# Mutating a minibinder against a Polaribacter TonB C-terminal domain-containing protein

A lysine on one strand of the target, a TonB C-terminal domain-containing protein from Polaribacter, stood out at the site. Its backbone paired with the starting binder's third strand, while its side chain met acidic and aromatic binder residues.

Target sequence: MIIDEVPVYPGCKGSKQDLKNCFSQGIQRLFIENFDSDLPNQLLLKEGKYRVFIGFKITASGDVVNVVVRAPHPKLKEEVKRVMNLSPKMIAGKVKGENVAVKYSIPFTILVEETKSQKKARRKKERMDKKTKTNLLIYYFHLLLGFHVSTYFFFFINYIFYHFV

Starting minibinder, 83 residues: MSLEEFRKRFTVEDIKDKDGNVIGKEYDAPLENVFGEPDYYVVEIPKANPDMSDEEILEEGFETLNIFREEFDKEDEEERRRQ

Predicted structure:
């Protein structure tokens, strides 16, 4: 890795790998705490996989700025951008003892699951007709309980699981 | 930038789970921004499935960089204009 000291999410400590893992955990907690988990249902998104791309800059002063998002729905794009802009100030990355700006580009996937209401309507409609809704919080909560430390691992498993299925 | 240039310029590291399995790759390099100044770019690519090859991960990393590099250039230009 060409960056000598990675950007540090507030409260993270340890080796470079520990700091990277903790950084990912911090971003995931930011999304858990702030992303509107009812938004996909409000948008009537079908159950399935929705690919999202996030770009952002961590400045040499540690600020998260220039958040850009590519998403399959403009309301998802706005919400992901809003949440990323709530990022705390970081400790800037360093190269040869000097603070440097770092630009991140990360693809990830939102898994939209059928709600209880959609499941009930689907069973009724399987006699007649059907409809679908999202439950991102249930999927996320299940993955979080099964993942005991690494946010990189959690983030990547969610991405891998989504594409594999 | 070309895929061959991306391969040569970017340093690659494995992203591993707690058991040591490779679950993705991280690519990083210094590139010049729209003003000719060096910036550090990081692209993180998880494996989509266990069978995703290193070449496929590299190609996704290249595509992901290209998606955002133009947008970063636009944001840098706007930021400097405001100053």
């Amino acid at each position: 890795m060409i960056i000598d000291e990675v950007p540090v999410y507030p409260g993270c400590k340890g080796s470079k790998q520990d700091l990277k893992n903790c950084f990912s955990q911090g971003i995931q907690r930011l999304f858990i705490e702030n992303f509107d988990s009812d938004l996909p249902n409000q948008l009537l998104l079908k159950e399935g996989k929705y690919r999202v791309f996030i770009g952002f800059k961590i400045t040499a002063s540690g600020d998260v700025v220039n958040v850009v998002v590519r998403a399959p729905h403009p309301k998802l794009k706005e919400e992901v951008k809003r949440v990323m802009n709530l990022s705390p100030k970081m400790i800037a990355g360093k190269v040869k003892g000097e603070n440097v700006a770092v630009k991140y580009s990360i693809p990830f996937t939102i898994l939209v699951e059928e709600t209880k209401s959609q499941k009930k309507a689907r069973r009724k409609k399987e006699r007649m007709d059907k409809k679908t809704k999202t439950n991102l919080l249930i999927y996320y909560f299940h993955l979080l309980l099964g993942f005991h430390v690494s946010t990189y691992f959690f983030f990547f498993i969610n991405y891998i699981f989504y594409h594999f299925v | 930038m070309s895929l061959e240039e991306f391969r040569k310029r970017f340093t690659v590291e494995d992203i591993k789970d707690k058991d040591g399995n490779v679950i993705g790759k991280e690519y990083d390099a210094p590139l010049e921004n729209v003003f000719g100044e060096p910036d550090y770019y990081v692209v993180e690519i998880p494996k989509a499935n266990p069978d995703m090859s290193d070449e496929e991960i590299l190609e996704e990393g290249f595509e992901t960089l290209n998606i955002f590099r133009e947008e970063f250039d636009k944001e840098d230009e706007e930021e400097r204009r405001r100053q």

Structures and binding changes alike came from a computational model, and none was measured.

## Trial 1: Y40F and V42W

The Y40F and V42W variant had a predicted affinity similar to the starting design's. Both positions, on the binder's third strand, kept their backbone hydrogen bonds. F40 traded the tyrosine's contacts with target I2, I3, V95 and V100 for M1, while the larger W42 additionally reached target V6, P7, K20 and F23. Gains and losses may have cancelled in the shifted pose. Neither mutation was kept.

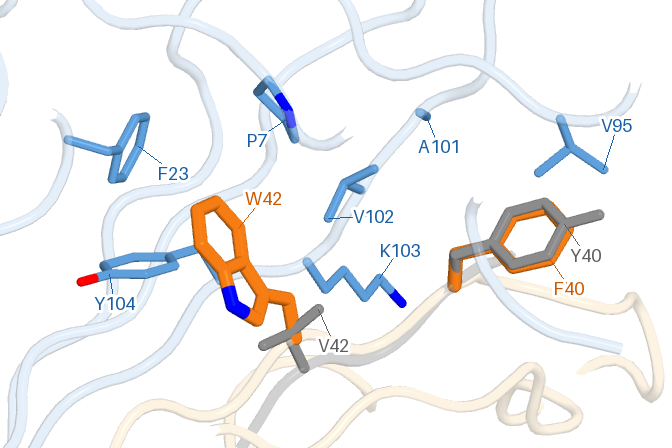
V42W and Y40F near target P7, F23, V95 and A101 to Y104, with old side chains gray, new ones orange and target residues blue. Each close-up shows one of several predicted models, with close polar atoms joined by dashes; the text counts only contacts that most of the models share.

## Trial 2: Y41L and I45F

Predicted affinity following Y41L and I45F turned out lower, so the starting design stayed. On the third strand, L41 lay against target K103 and Y104 but lacked the tyrosine's hydrogen bond to K103. F45 lost the isoleucine's contact with target P107, and the pose moved. Either mutation could have been responsible.

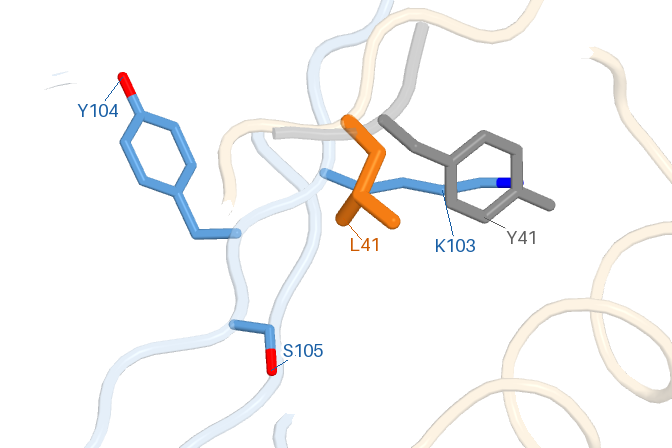
Y41L beside target K103, Y104 and S105.

## Trial 3: D17F and K47R

Versus the starting design, the D17F and K47R variant was predicted to bind about equally well. Binder position 17, previously without a steady partner, only grazed target Q25, and R47 lost the lysine's contact with target I160. As the binder shifted, its D14 backbone gained a hydrogen bond to target Q17 and its E44 gained one to target S24, while bonds to target M1 and I2 disappeared. Both loop mutations were dropped.

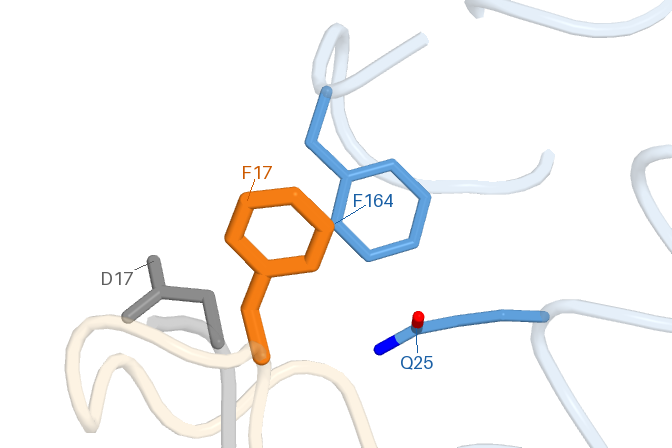
D17F with target Q25 and F164, the old binder laid onto the new pose.

## Trial 4: R9E and Y41N

With R9E and Y41N made, binding was expected to be better than at the start. Position 9, in the binder's first helix, had no lasting target contact before or after. N41 gave up the tyrosine's hydrogen bond and packing with target K103, merely brushing it.

The pose shifted, bringing binder D14 to target Q17, binder E44 to target S24 and binder P30 to target M1. The D14 and E44 bonds had also appeared in trial 3 without benefit, so the contacts did not readily explain the gain. Both mutations were carried forward.

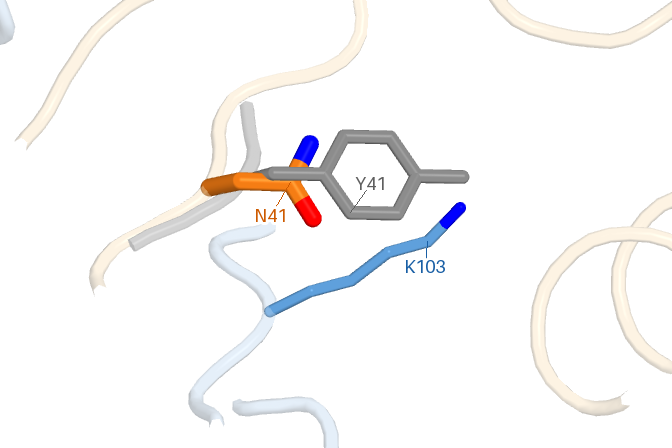
Y41N next to target K103.

## Trial 5: A48E and F68V

Adding A48E and F68V gave higher modelled affinity than the best design so far. In a binder loop, A48 had only skimmed target R51, whereas E48 hydrogen-bonded to target T109. On the binder's second helix, the new valine still met target F53, G55 and S105 but no longer reached target I54 or V68.

Binder E70 and E71 gained contacts with target R70, suggesting that the smaller side chain let the helix settle differently. Neither mutation was tested alone, and both were carried forward.

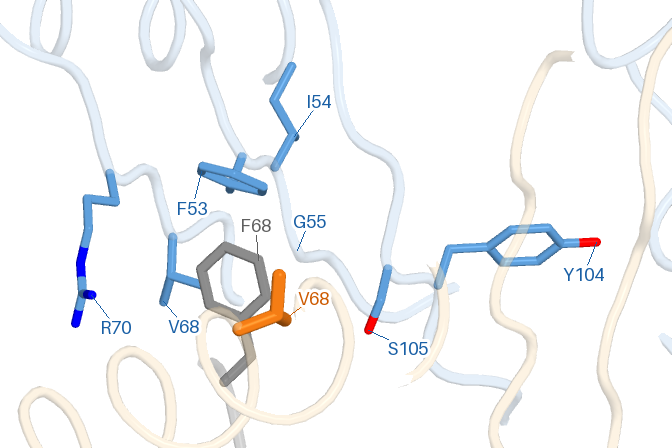
Binder F68V among target F53, I54, G55, V68, R70 and S105.

## Trial 6: D14T and E60W

Computed affinity after D14T and E60W came out far lower, and the pair was rejected. Binder D14, on the first strand, had bonded to target Q17 through its backbone, and E60, on the second helix, had formed a salt bridge with target R51. The variant could not be placed reliably, so its contacts were unknown. Replacing that charge pair with a bulky neutral ring was one plausible cause.

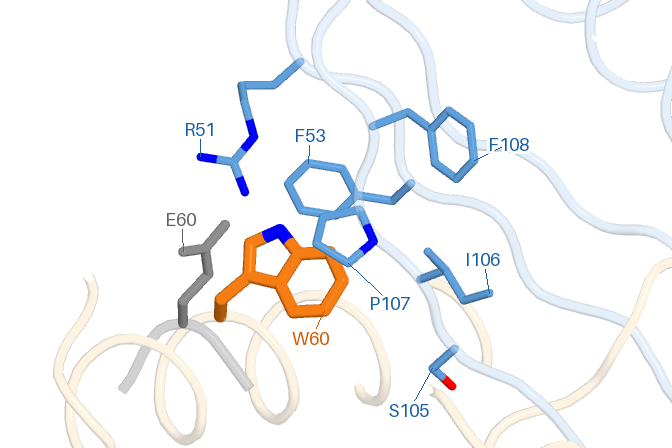
E60W laid onto the earlier design's pose, near target R51, F53 and P107.

## Trial 7: Y40R and E60G

Against the best design so far, Y40R with E60G was predicted to bind far worse and was discarded. Binder Y40 had nestled among target M1, I3, V95, V100 and V102, a nonpolar patch probably ill suited to charged arginine. E60G again removed the partner of target R51, and glycine also tends to destabilize helices. No trustworthy pose emerged to separate these effects.

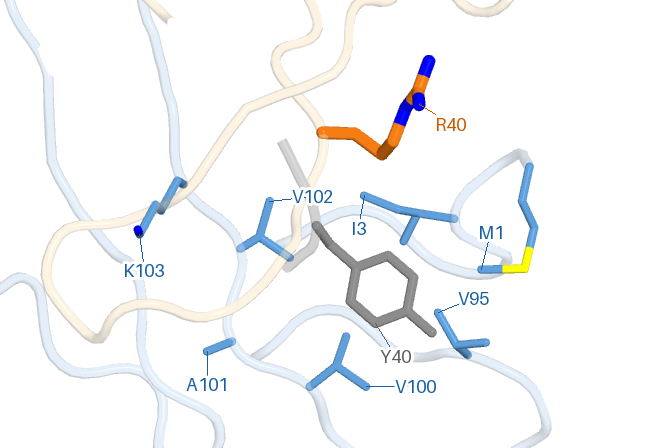
Y40R overlaid on the earlier design's pose, with target M1, I3, V95, V100 and V102.

## Trial 8: D14Q and I67A

Once D14Q and I67A were made, binding was expected to be much poorer, and neither was kept. The binder's placement became uncertain. Its I67, on the second helix, had rested against target F53 and R70, which alanine would struggle to cover. That seemed the likelier cost, since glutamine could in principle preserve D14's backbone bond to target Q17, although both variants altering position 14 fared badly.

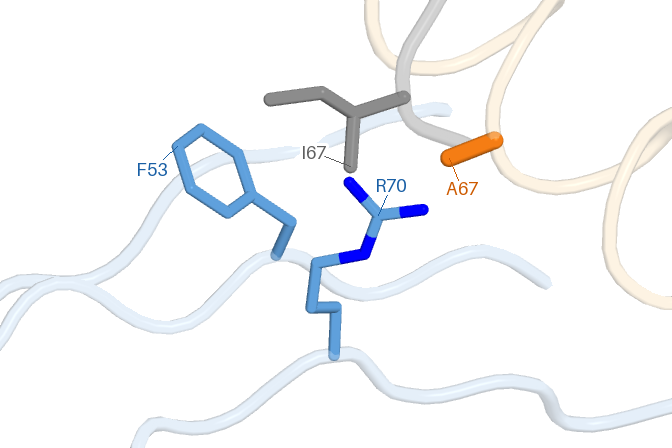
I67A superimposed on the earlier design's pose, beside target F53 and R70.

## Trial 9: K18Y and P46A

The K18Y and P46A variant had far lower predicted affinity than the best design so far and was set aside. Binder loop position 18 held no steady contact in either form. On the third strand, A46 lost the proline's contact with target P107, and in the altered pose binder E13 lost its salt bridge to target K20. Proline's rigid ring may have held the strand in shape, though K18Y could also have contributed.

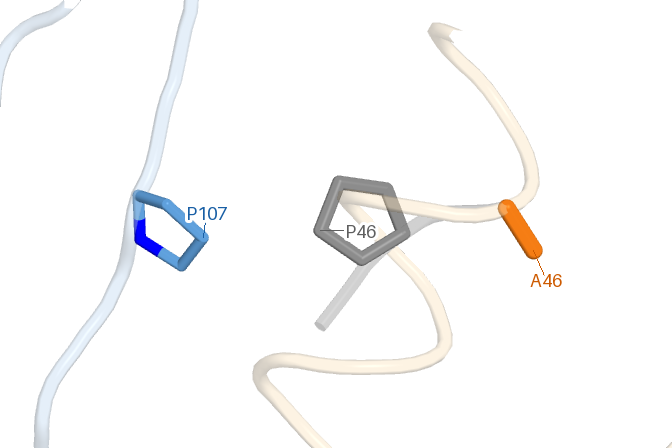
P46A opposite target P107.

## Trial 10: I15M and E48K

Modelled affinity following I15M and E48K was essentially unchanged, and neither was adopted. On the binder's first strand, I15 had leaned on target N21, while M15 only brushed target Q17 and S24. Binder K48 lost the hydrogen bond to target T109 and put a positive charge near target R51, but binder E63 gained a salt bridge with that arginine, perhaps compensating. The T109 bond thus appeared dispensable.

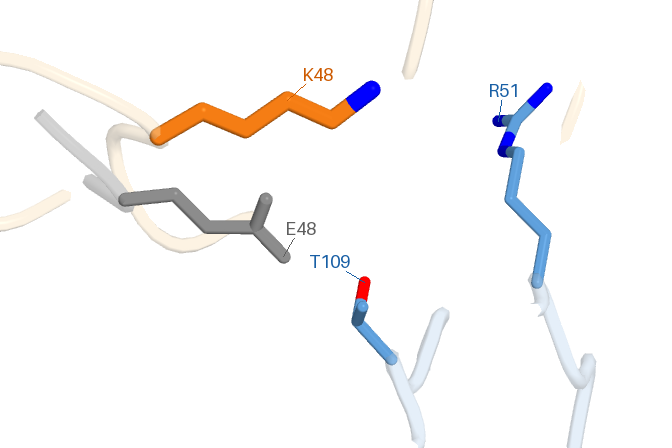
E48K with target R51 and T109.

## Trial 11: A29V and T64H

Compared with the best design so far, A29V with T64H was computed to bind far worse and was rejected. Position 29, on the binder's second strand, had no stable target contact either way. On the second helix, T64 had fitted among target F53, S105, I106 and P107. Histidine gained a hydrogen bond to target R51 but lost S105 and I106.

The pose shifted, and binder V42, V43 and I45 each lost packing. The larger ring may have pried the neighboring strand away from the target, although an effect of A29V on the fold remained possible.

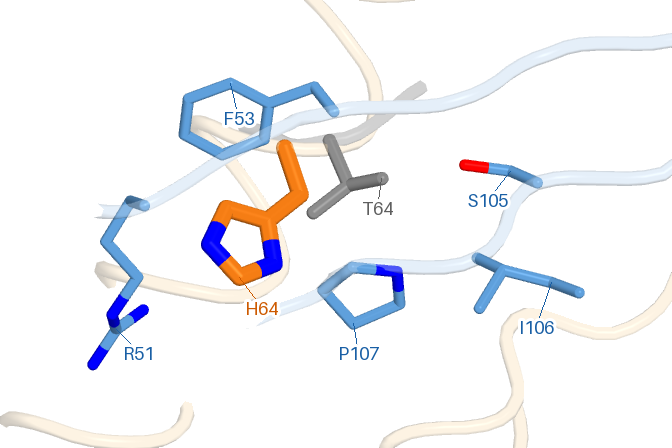
T64H among target R51, F53, S105, I106 and P107.

## Trial 12: V42I and F72Y

With V42I and F72Y in place, binding was expected to be comparable. Binder I42 retained the valine's contacts and added target I3. On the second helix, Y72 hydrogen-bonded to the backbone of target F56 and N66 but gave up the phenylalanine's packing against target G55, F56 and K103. Polar bonds seemed to replace packing without net benefit, and the pair was not kept.

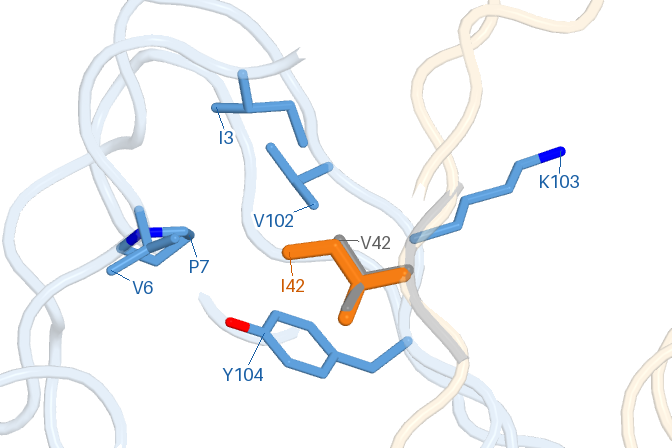
V42I near target I3, V6, P7, V102 and Y104.

## Trial 13: V42D and V68A

The binder carrying V42D and V68A showed far lower predicted affinity than the best design so far and was dropped. It had no dependable pose. Binder V42 had lain against target V102 and Y104 while pairing with the backbone of K103 and S105, and burying aspartate's charge there would probably be costly. Alanine at binder position 68 may also have been too small to cover target F53, G55 and S105.

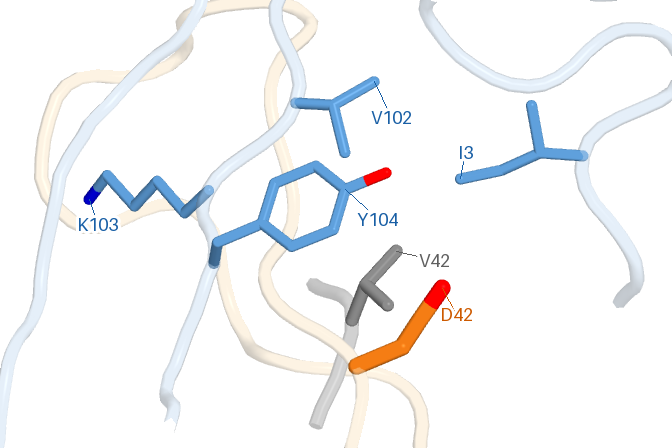
V42D laid onto the earlier design's pose, with target I3, V102, K103 and Y104.

## Trial 14: E26Y and T64K

Predicted affinity after E26Y and T64K proved far lower, and both were discarded. The model found no convincing placement. E26Y removed the second-strand acid that had paired with target K20, while T64K put a long, charged side chain where threonine had fitted against target F53 and S105 to P107. Together with trial 11, this suggested limited room at binder position 64, though neither trial isolated it.

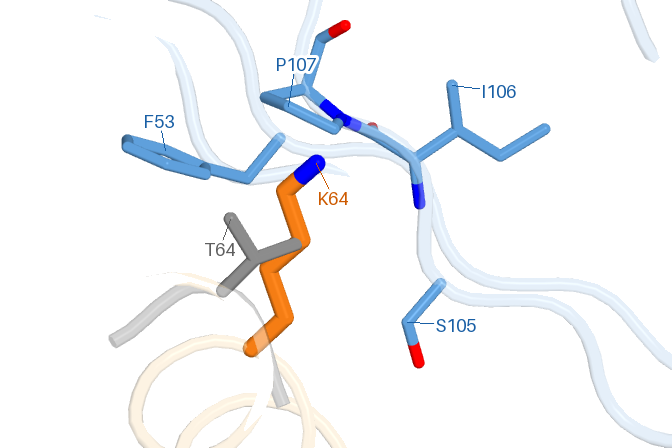
T64K overlaid on the earlier design's pose, near target F53, S105, I106 and P107.

## Trial 15: V42I and E71L

Versus the best design so far, V42I with E71L was predicted to bind about as well, and the pair was not retained. Binder I42 again added target I3. On the second helix, L71 lost the glutamate's salt bridge to target R70 but stayed against target V68 and R70 and reached V69. The added nonpolar contact may have offset the lost charge pair.

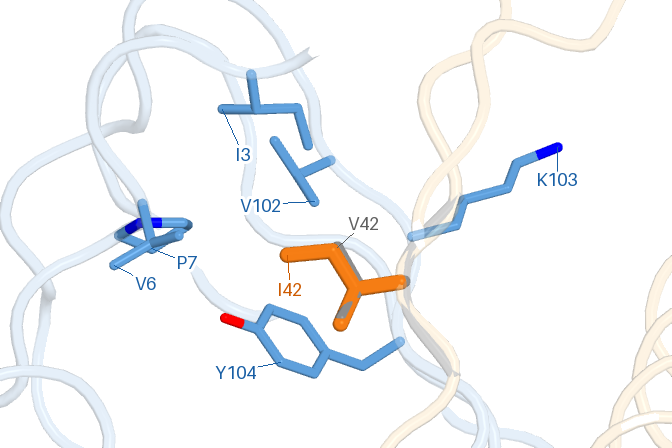
V42I beside target I3, V6, P7 and V102 to Y104.

## Trial 16: I15V and Y40H

When I15V and Y40H were made, binding was expected to be poorer, and neither was kept. The shorter binder V15 only grazed target Q17 and N21, where isoleucine had rested against N21. Binder H40 kept the backbone pairing with target K103 and hydrogen-bonded to the backbone of target M1, but its packing shrank to I3 alone. The smaller, more polar ring probably covered this nonpolar patch less well, though I15V may have shared the cost.

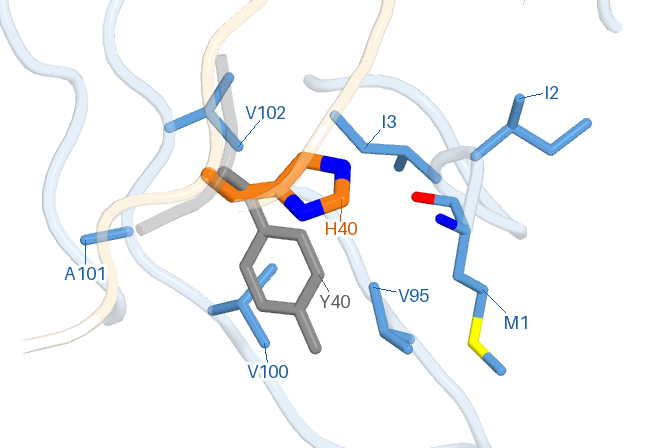
Y40H with target M1, I2, I3, V95, V100 and V102.

## The best design overall

The design from trial 5, carrying R9E, Y41N, A48E and F68V, finished best. It had a confidently modelled interface and was predicted to bind better than the start.

Final sequence: MSLEEFRKEFTVEDIKDKDGNVIGKEYDAPLENVFGEPDYNVVEIPKENPDMSDEEILEEGFETLNIVREEFDKEDEEERRRQ

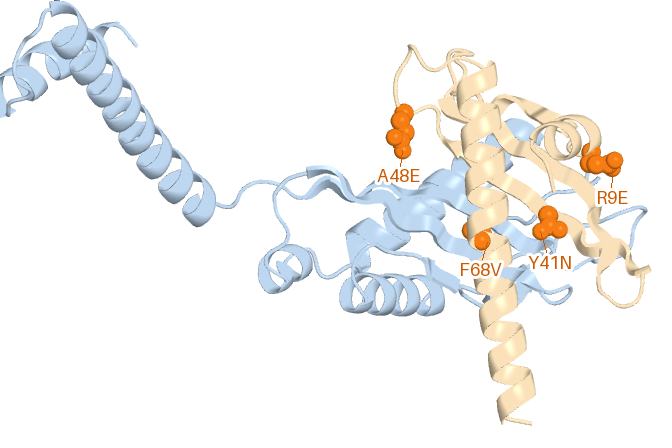
The whole final complex, with the target pale blue, the binder pale orange and side chains that differ from the start as orange spheres.

## What this target wants from a binder

The predictions favored a binder strand paired with the backbone of target K103 and S105 through positions 40, 42 and 44. Binder position 40 suited a large aromatic, tyrosine or phenylalanine, and position 42 a hydrophobic residue, with valine, isoleucine and tryptophan all tolerated. Position 41 did not need tyrosine, and the best design kept I45 and P46 against target P107.

On the binder's second helix, the predictions favored compact threonine at 64, isoleucine at 67 and valine at 68 around target F53, with an aromatic at 72. Binder acids bordered this core: E13 and E26 met target K20, D39 met target K103, E60 met target R51, and E70 and the replaceable E71 met target R70.

The predictions argued against charged or more polar residues at binder positions 40 and 42, bulk at 64, alanine at 46, 67 or 68, and loss of the acids at 26 or 60. Because every trial combined mutations, these preferences remained inferences.